The target is bacterial ribonuclease H.

Target sequence: MDDSTITVYTDGACSGNPGPGGWGWAVAPDGEPHGSGGDDRTTNQRMELQAVLEALRALGVGSEAGHVEVVSDSTYVVNCFRDGWWKNWRRNGWKNSKKQPVANADIWEPLVDLVESGDVTFRWVKGHSGDPMNDRVDALAVAAVPAK

Starting minibinder sequence: LLEEFYKALRKAGFSESEAKKFVNMLEKILKELSKKKKFSDKEKDKIQEAYNKLYKETKKEFEEKPKKKANEEVKQEFQDVMAEIIEEVDEALN

A model of the two together, with the target as the first chain:
């Protein structure tokens, strides 16, 4: 029963704003399974979101996965889910208070749908603090950044 | 962004002095971000801590404000501005 929780670390990296970026995820404590991917022109926040989305998809959230804990050093990601920023966005058709599209709504929408379809929680970790799993996913994201 | 933050705080019931306090905190963060394109890990930690403090304190005071005219629109505006601020911080600290 207690062993059904999967703890996945996620991270994004971007060289510039915008610029080439990468995302990575890995399941604690062994780092397996894991995944990564690159994007020729993106932002850090998009890669942080993409890392979570890809991790949850790969782990079968909303289907066969039990409880998944996402660990991220992104306050953008974690604050949204912990404080419910997405609730008003979704209610309003993914528009902000100025009736303009929410930034990164194209990634937020499928991510929120997936999180709600499953049993997902979020925990913040301080980046670059010596946490081995955070270091691992940082390396995965950086390695995935396209060279050209 | 400073002007939007100030207006959102005033709409949420913050006094002029309270709103200026938090706007000054944000201004300091933005000034640090504008000084260079790359930051050491220690510099990143300090800026992140400043954002976390701004977010926590502003959110706490927002939640303590009377709900007489507070509504979902005012809450959404506050959350949107805080999301915009962290977007600026995260992108600058890349």
């Amino acid at each position: 029963m207690d062993d059904s929780t999967i703890t996945v670390y996620t991270d994004g990296a971007c060289s510039g704003n915008p610029g080439p970026g990468g995302w990575g995820w890995a399941v604690a404590p062994d780092g397996e399974p894991h995944g990564s991917g690159g994007d020729d022109r993106t932002t850090n926040q998009r890669m942080e979101l993409q890392a979570v989305l890809e991790a949850l998809r790969a782990l079968g959230v909303g289907s066969e996965a039990g409880h998944v804990e996402v660990v991220s050093d992104s306050t953008y990601v974690v604050n949204c889910f912990r404080d419910g920023w997405w609730k008003n966005w979704r209610r309003n058709g993914w528009k902000n208070s100025k009736k303009q599209p929410v930034a990164n709504a194209d990634i937020w929408e499928p991510l929120v749908d997936l999180v709600e379809s499953g049993d997902v929680t979020f925990r913040w970790v301080k980046g670059h603090s010596g946490d081995p799993m955070n270091d691992r996913v940082d390396a995965l994201a950086v390695a995935a950044v396209p060279a050209k | 962004l400073l002007e939007e933050f100030y207006k959102a705080l005033r709409k949420a019931g913050f006094s002029e002095s309270e709103a200026k306090k938090f706007v000054n905190m944000l201004e300091k963060i933005l000034k640090e971000l504008s000084k260079k394109k790359k930051f050491s890990d220690k510099e990143k930690d300090k800026i992140q801590e400043a954002y976390n403090k701004l977010y926590k304190e502003t959110k706490k005071e927002f939640e303590e404000k009377p709900k007489k005219k507070a509504n979902e629109e005012v809450k959404q505006e506050f959350q949107d501005v805080m999301a915009e601020i962290i977007e600026e911080v995260d992108e600058a600290l890349n």

Every structure and every effect on binding described here is computed rather than measured.

The first variant is Y55K. Binder Y55, in helix 3, lies against target N79, D83 and W85 and hydrogen-bonds to the last two. Compared with the starting design, our reference, the variant is predicted to bind far more loosely. No reliable complex emerges. Lysine could pair with the aspartate, but probably cannot replace a ring that both packs and carries a hydroxyl.

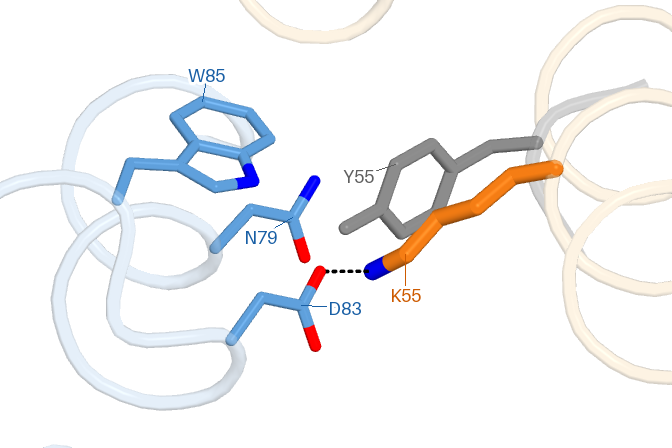
Binder change Y55K beside target N79, D83 and W85, with the old side chain gray, the new one orange and target residues blue. These views use one predicted model apiece and draw its polar contacts as dashes; the text goes by what most predictions agree on, which may be fewer bonds.

Next is E72Y, in helix 4, where the glutamate only grazes target N88 and R91. The predicted consequence for complex formation is essentially nil. The tyrosine rests against target R91, and binder Y51 meets target T75, but these additions apparently count for little. We keep the reference.

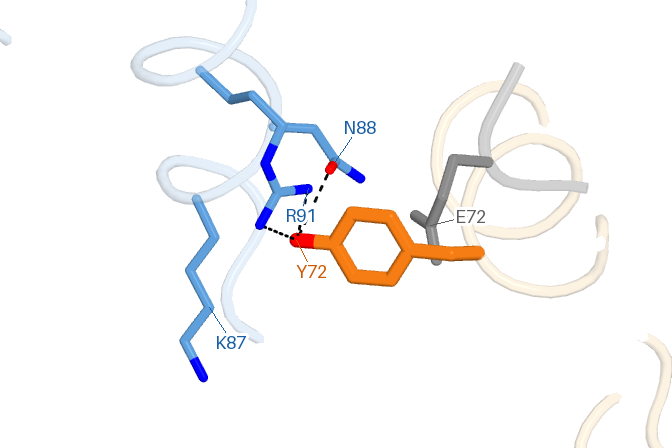
E72Y with target K87, N88 and R91.

D90I replaces a helix 4 aspartate that rests against target Q45. In the prediction, this change impairs binding, and it is set aside. The binder cannot be placed with confidence, so we can only suspect that a branched, nonpolar side chain suits these polar surroundings poorly.

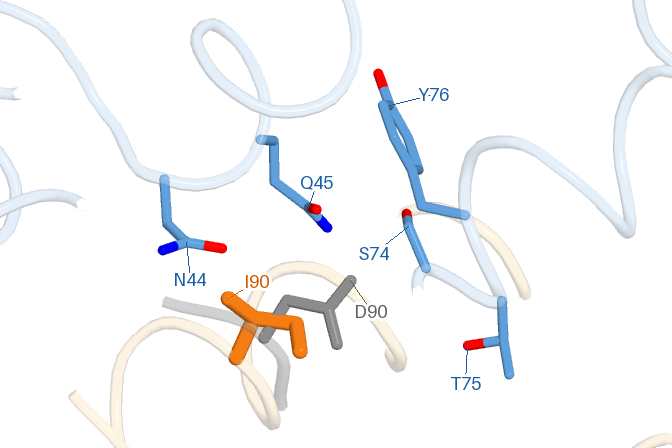
D90I with target N44, Q45, S74, T75 and Y76.

Consider E72F+Q79R. Binder E72 has only its marginal contacts, while Q79, also in helix 4, packs against target W85 and hydrogen-bonds to target N88. The computed result is a loss relative to the reference. There is no dependable structure to inspect, and neither change is tested alone, so we cannot assign the blame.

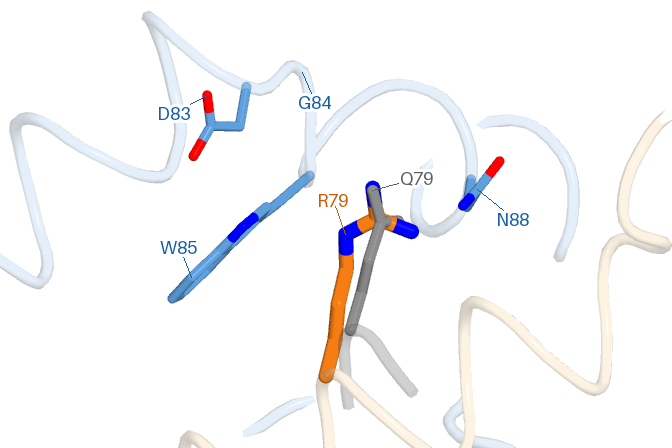
Q79R with target D83, G84, W85 and N88.

E72V puts a small hydrophobic side chain where the glutamate brushes target N88 and R91. Predicted binding shows no real change, and the reference stays. Valine skims the same two residues, while binder D90 gains a hydrogen bond to target Q45. Position 72 seems too peripheral to matter much.

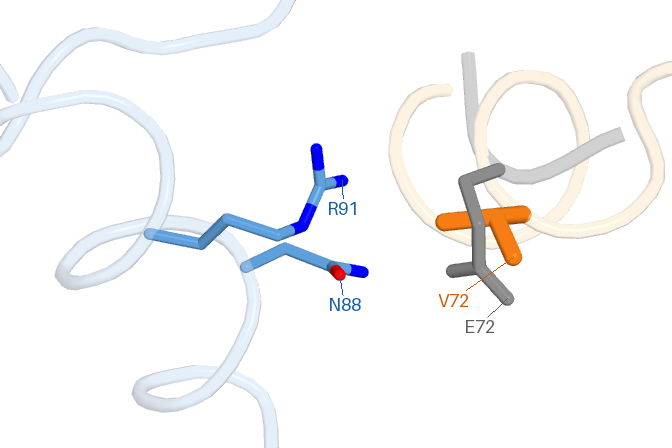
E72V with target N88 and R91.

E91R reverses a charge in helix 4, where the glutamate touches and hydrogen-bonds to target N17. The modelled interaction is about as strong as the reference's, and the change is not kept. Arginine hardly reaches target N17, which suggests that the original hydrogen bond is dispensable.

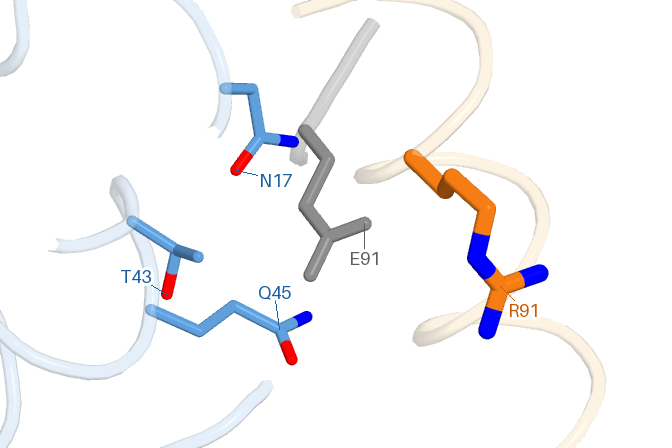
E91R with target N17, T43 and Q45.

D90Q swaps the aspartate lying against target Q45 for a longer, neutral amide. Compared with the reference, it produces tighter predicted binding and becomes the new reference. The glutamine packs against target T75 and hydrogen-bonds to the backbone of target Y76. Elsewhere, binder Y51 meets target T75, and binder Q79 bonds to the backbone of target D83. Extra reach combined with a polar tip, which isoleucine lacks, is the likely advantage.

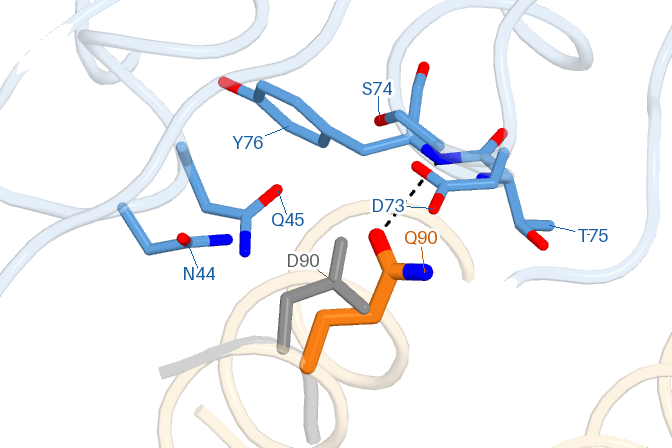
D90Q with target N44, Q45, S74, T75 and Y76.

A83M enlarges a helix 4 alanine that sits against target W85. The predicted effect on complex formation is a loss, so alanine stays. Methionine reaches target Y76 and W89, but binder D80 loses its hydrogen bond to target W89, and binder Q79 and Q90 lose theirs to the target backbone. The added bulk probably displaces well-placed neighbors.

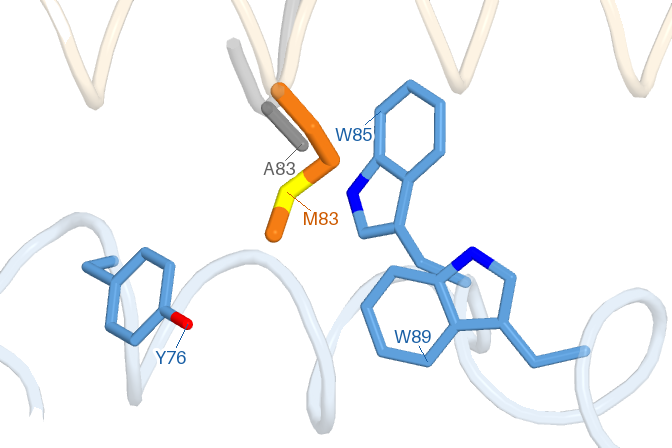
A83M with target Y76, W85 and W89.

K59Y replaces the helix 3 lysine that forms a salt bridge with target D83. This change is predicted to impair binding and is dropped. The tyrosine scarcely touches target W85. Binder K60 takes over the salt bridge, but binder E63 also comes close to target D83. That meeting of like charges may help explain why the substitute bridge does not compensate.

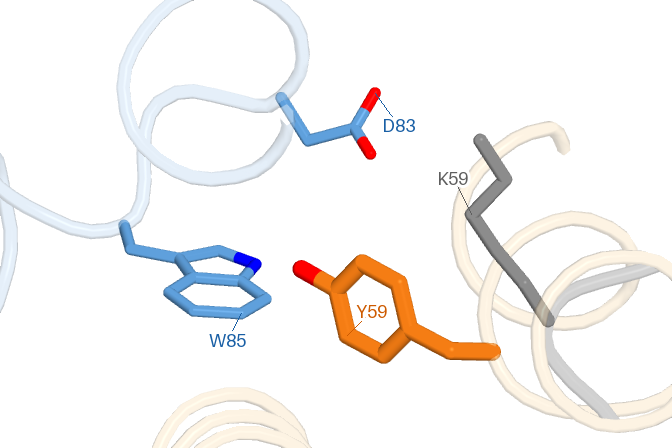
K59Y with target D83 and W85.

Now take N52T, in helix 3, where the asparagine makes only glancing contact with target T75 and W124. The computed result is a large loss relative to the reference, which we retain. No trustworthy complex is obtained, and the sparse original contacts do not explain the effect.

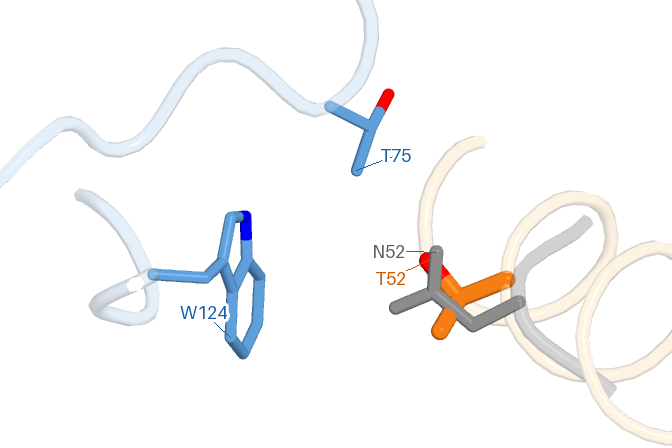
N52T with target T75 and W124.

In A83Y+E91D, the binder alanine against target W85 becomes aromatic, and the glutamate against target N17 is shortened. The prediction is a step back from the reference, so neither is kept. The tyrosine packs among target Y76, W85, W89 and A103 and adds hydrogen bonds, while the aspartate bonds to target N17. However, binder Q48 and Y51 lose contacts with target T75. Crowding at position 83 would fit the methionine result, although E91D may contribute.

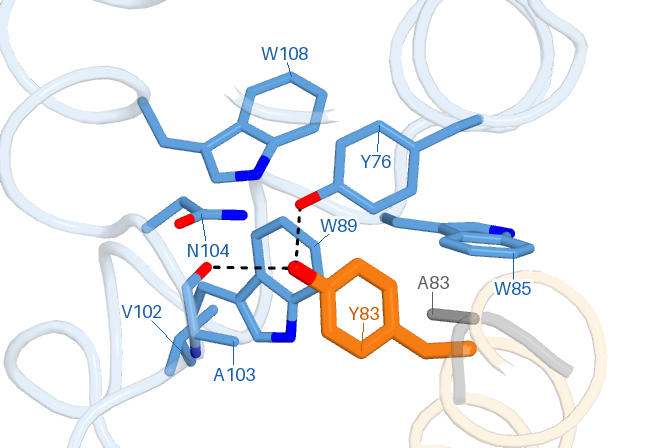
A83Y with target Y76, W85, W89 and A103.

E87M replaces a helix 4 glutamate that lies against target Y76. It makes the modelled interaction much stronger and joins D90Q in the reference. Methionine contacts target Q45, Y76 and A103, and binder E91 gains contact with target T43. A flexible hydrophobic chain can plausibly cover the ring and the alanine without the cost of burying a charge.

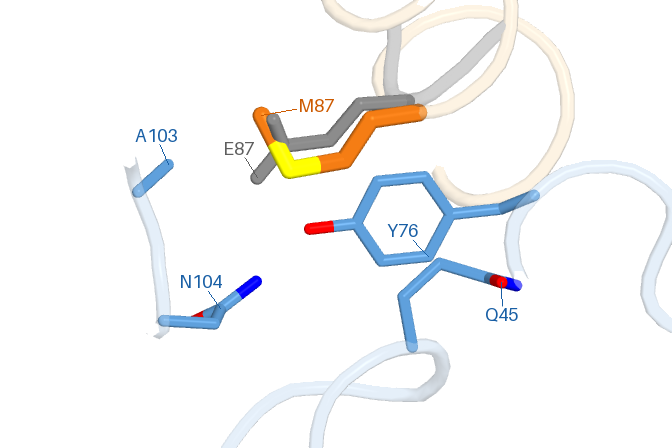
E87M with target Q45, Y76, A103 and N104.

D41N+I86T alters both contacting helices. Binder D41, in helix 3, rests against target H128, and I86, in helix 4, against target T75, Y76 and W85. Together the changes produce tighter predicted binding, and both enter the reference. Each new residue keeps its predecessor's partners. Binder Y51 gains a hydrogen bond to target N79 and binder Q90 gains one to target T75, while binder Q48 loses its bond to that threonine. The rearranged network may explain the gain, but neither change can be credited separately.

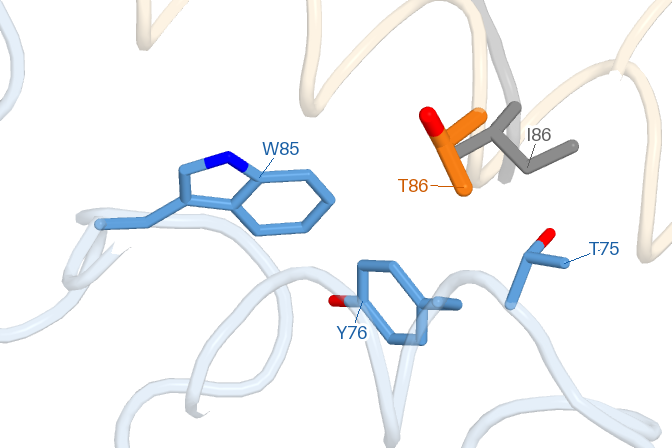
I86T with target T75, Y76 and W85.

Q90F puts a ring in place of the glutamine that now touches target Q45 and hydrogen-bonds to target T75. The predicted consequence is a large loss, so glutamine remains. Phenylalanine packs against target N44, Q45, E48 and S74 but cannot make the hydrogen bond, and binder E91 loses its bonds to the backbone of target N44 and Q45. As with isoleucine, a nonpolar group seems ill suited to this polar site.

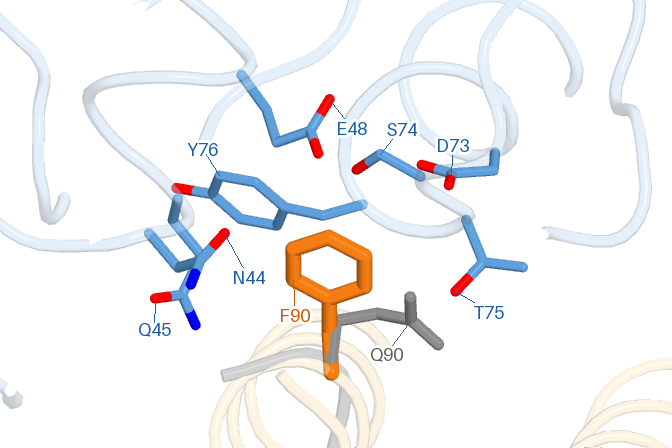
Q90F with target N44, Q45, E48, S74 and T75.

Consider E72L+Q79Y. In the current reference, binder E72 forms a salt bridge with target R91, while binder Q79 packs against target W85 and bonds to the backbone of target D83. The pair has no appreciable effect on predicted binding and is not adopted. Leucine only brushes target R91, and tyrosine lies against target D83 and W85. The new packing may offset the lost polar contacts, or those contacts may matter little.

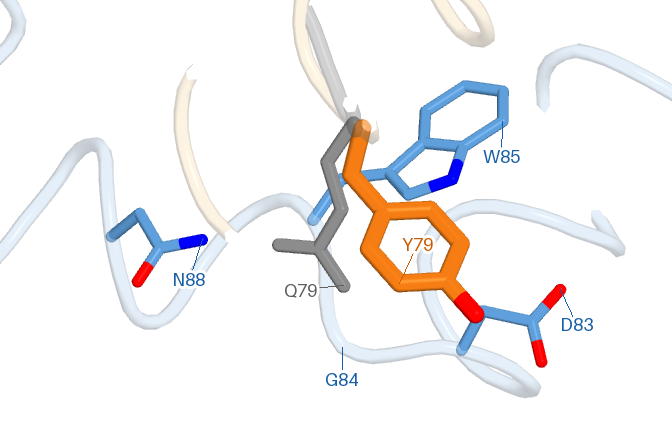
Q79Y with target D83, G84, W85 and N88.

The best design overall carries D41N+I86T+E87M+D90Q. Its interface is modelled with confidence, and it is predicted to bind far better than the starting design.

Final sequence: LLEEFYKALRKAGFSESEAKKFVNMLEKILKELSKKKKFSNKEKDKIQEAYNKLYKETKKEFEEKPKKKANEEVKQEFQDVMAEITMEVQEALN

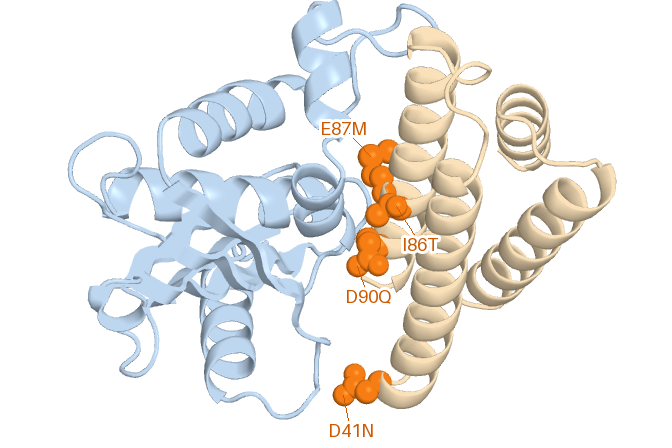
The final complex, with the target pale blue, the binder pale orange and side chains that differ from the start shown as orange spheres.

The predictions favor a binder whose helices 3 and 4 cover target T75, Y76 and W85, with polar contacts around them. On the binder, they favor tyrosine at 55 for packing and hydrogen bonding, lysine at 59 opposite target D83, and a small residue at 83 against target W85 and W89. Position 87 does well with hydrophobic methionine, and position 90 with a long, polar glutamine. Asparagine at 41 and threonine at 86 are supported only as a pair. Binder D45, Q76 and D80 supply further polar contacts but remain untested, while position 72 tolerates several side chains and 91 accepts a charge reversal.

The predictions argue against nonpolar residues at binder position 90, bulk at 83, and the replacements tried for binder Y55, K59 and N52. Added contacts appear unhelpful on this target when they come at the expense of the surrounding hydrogen bonds.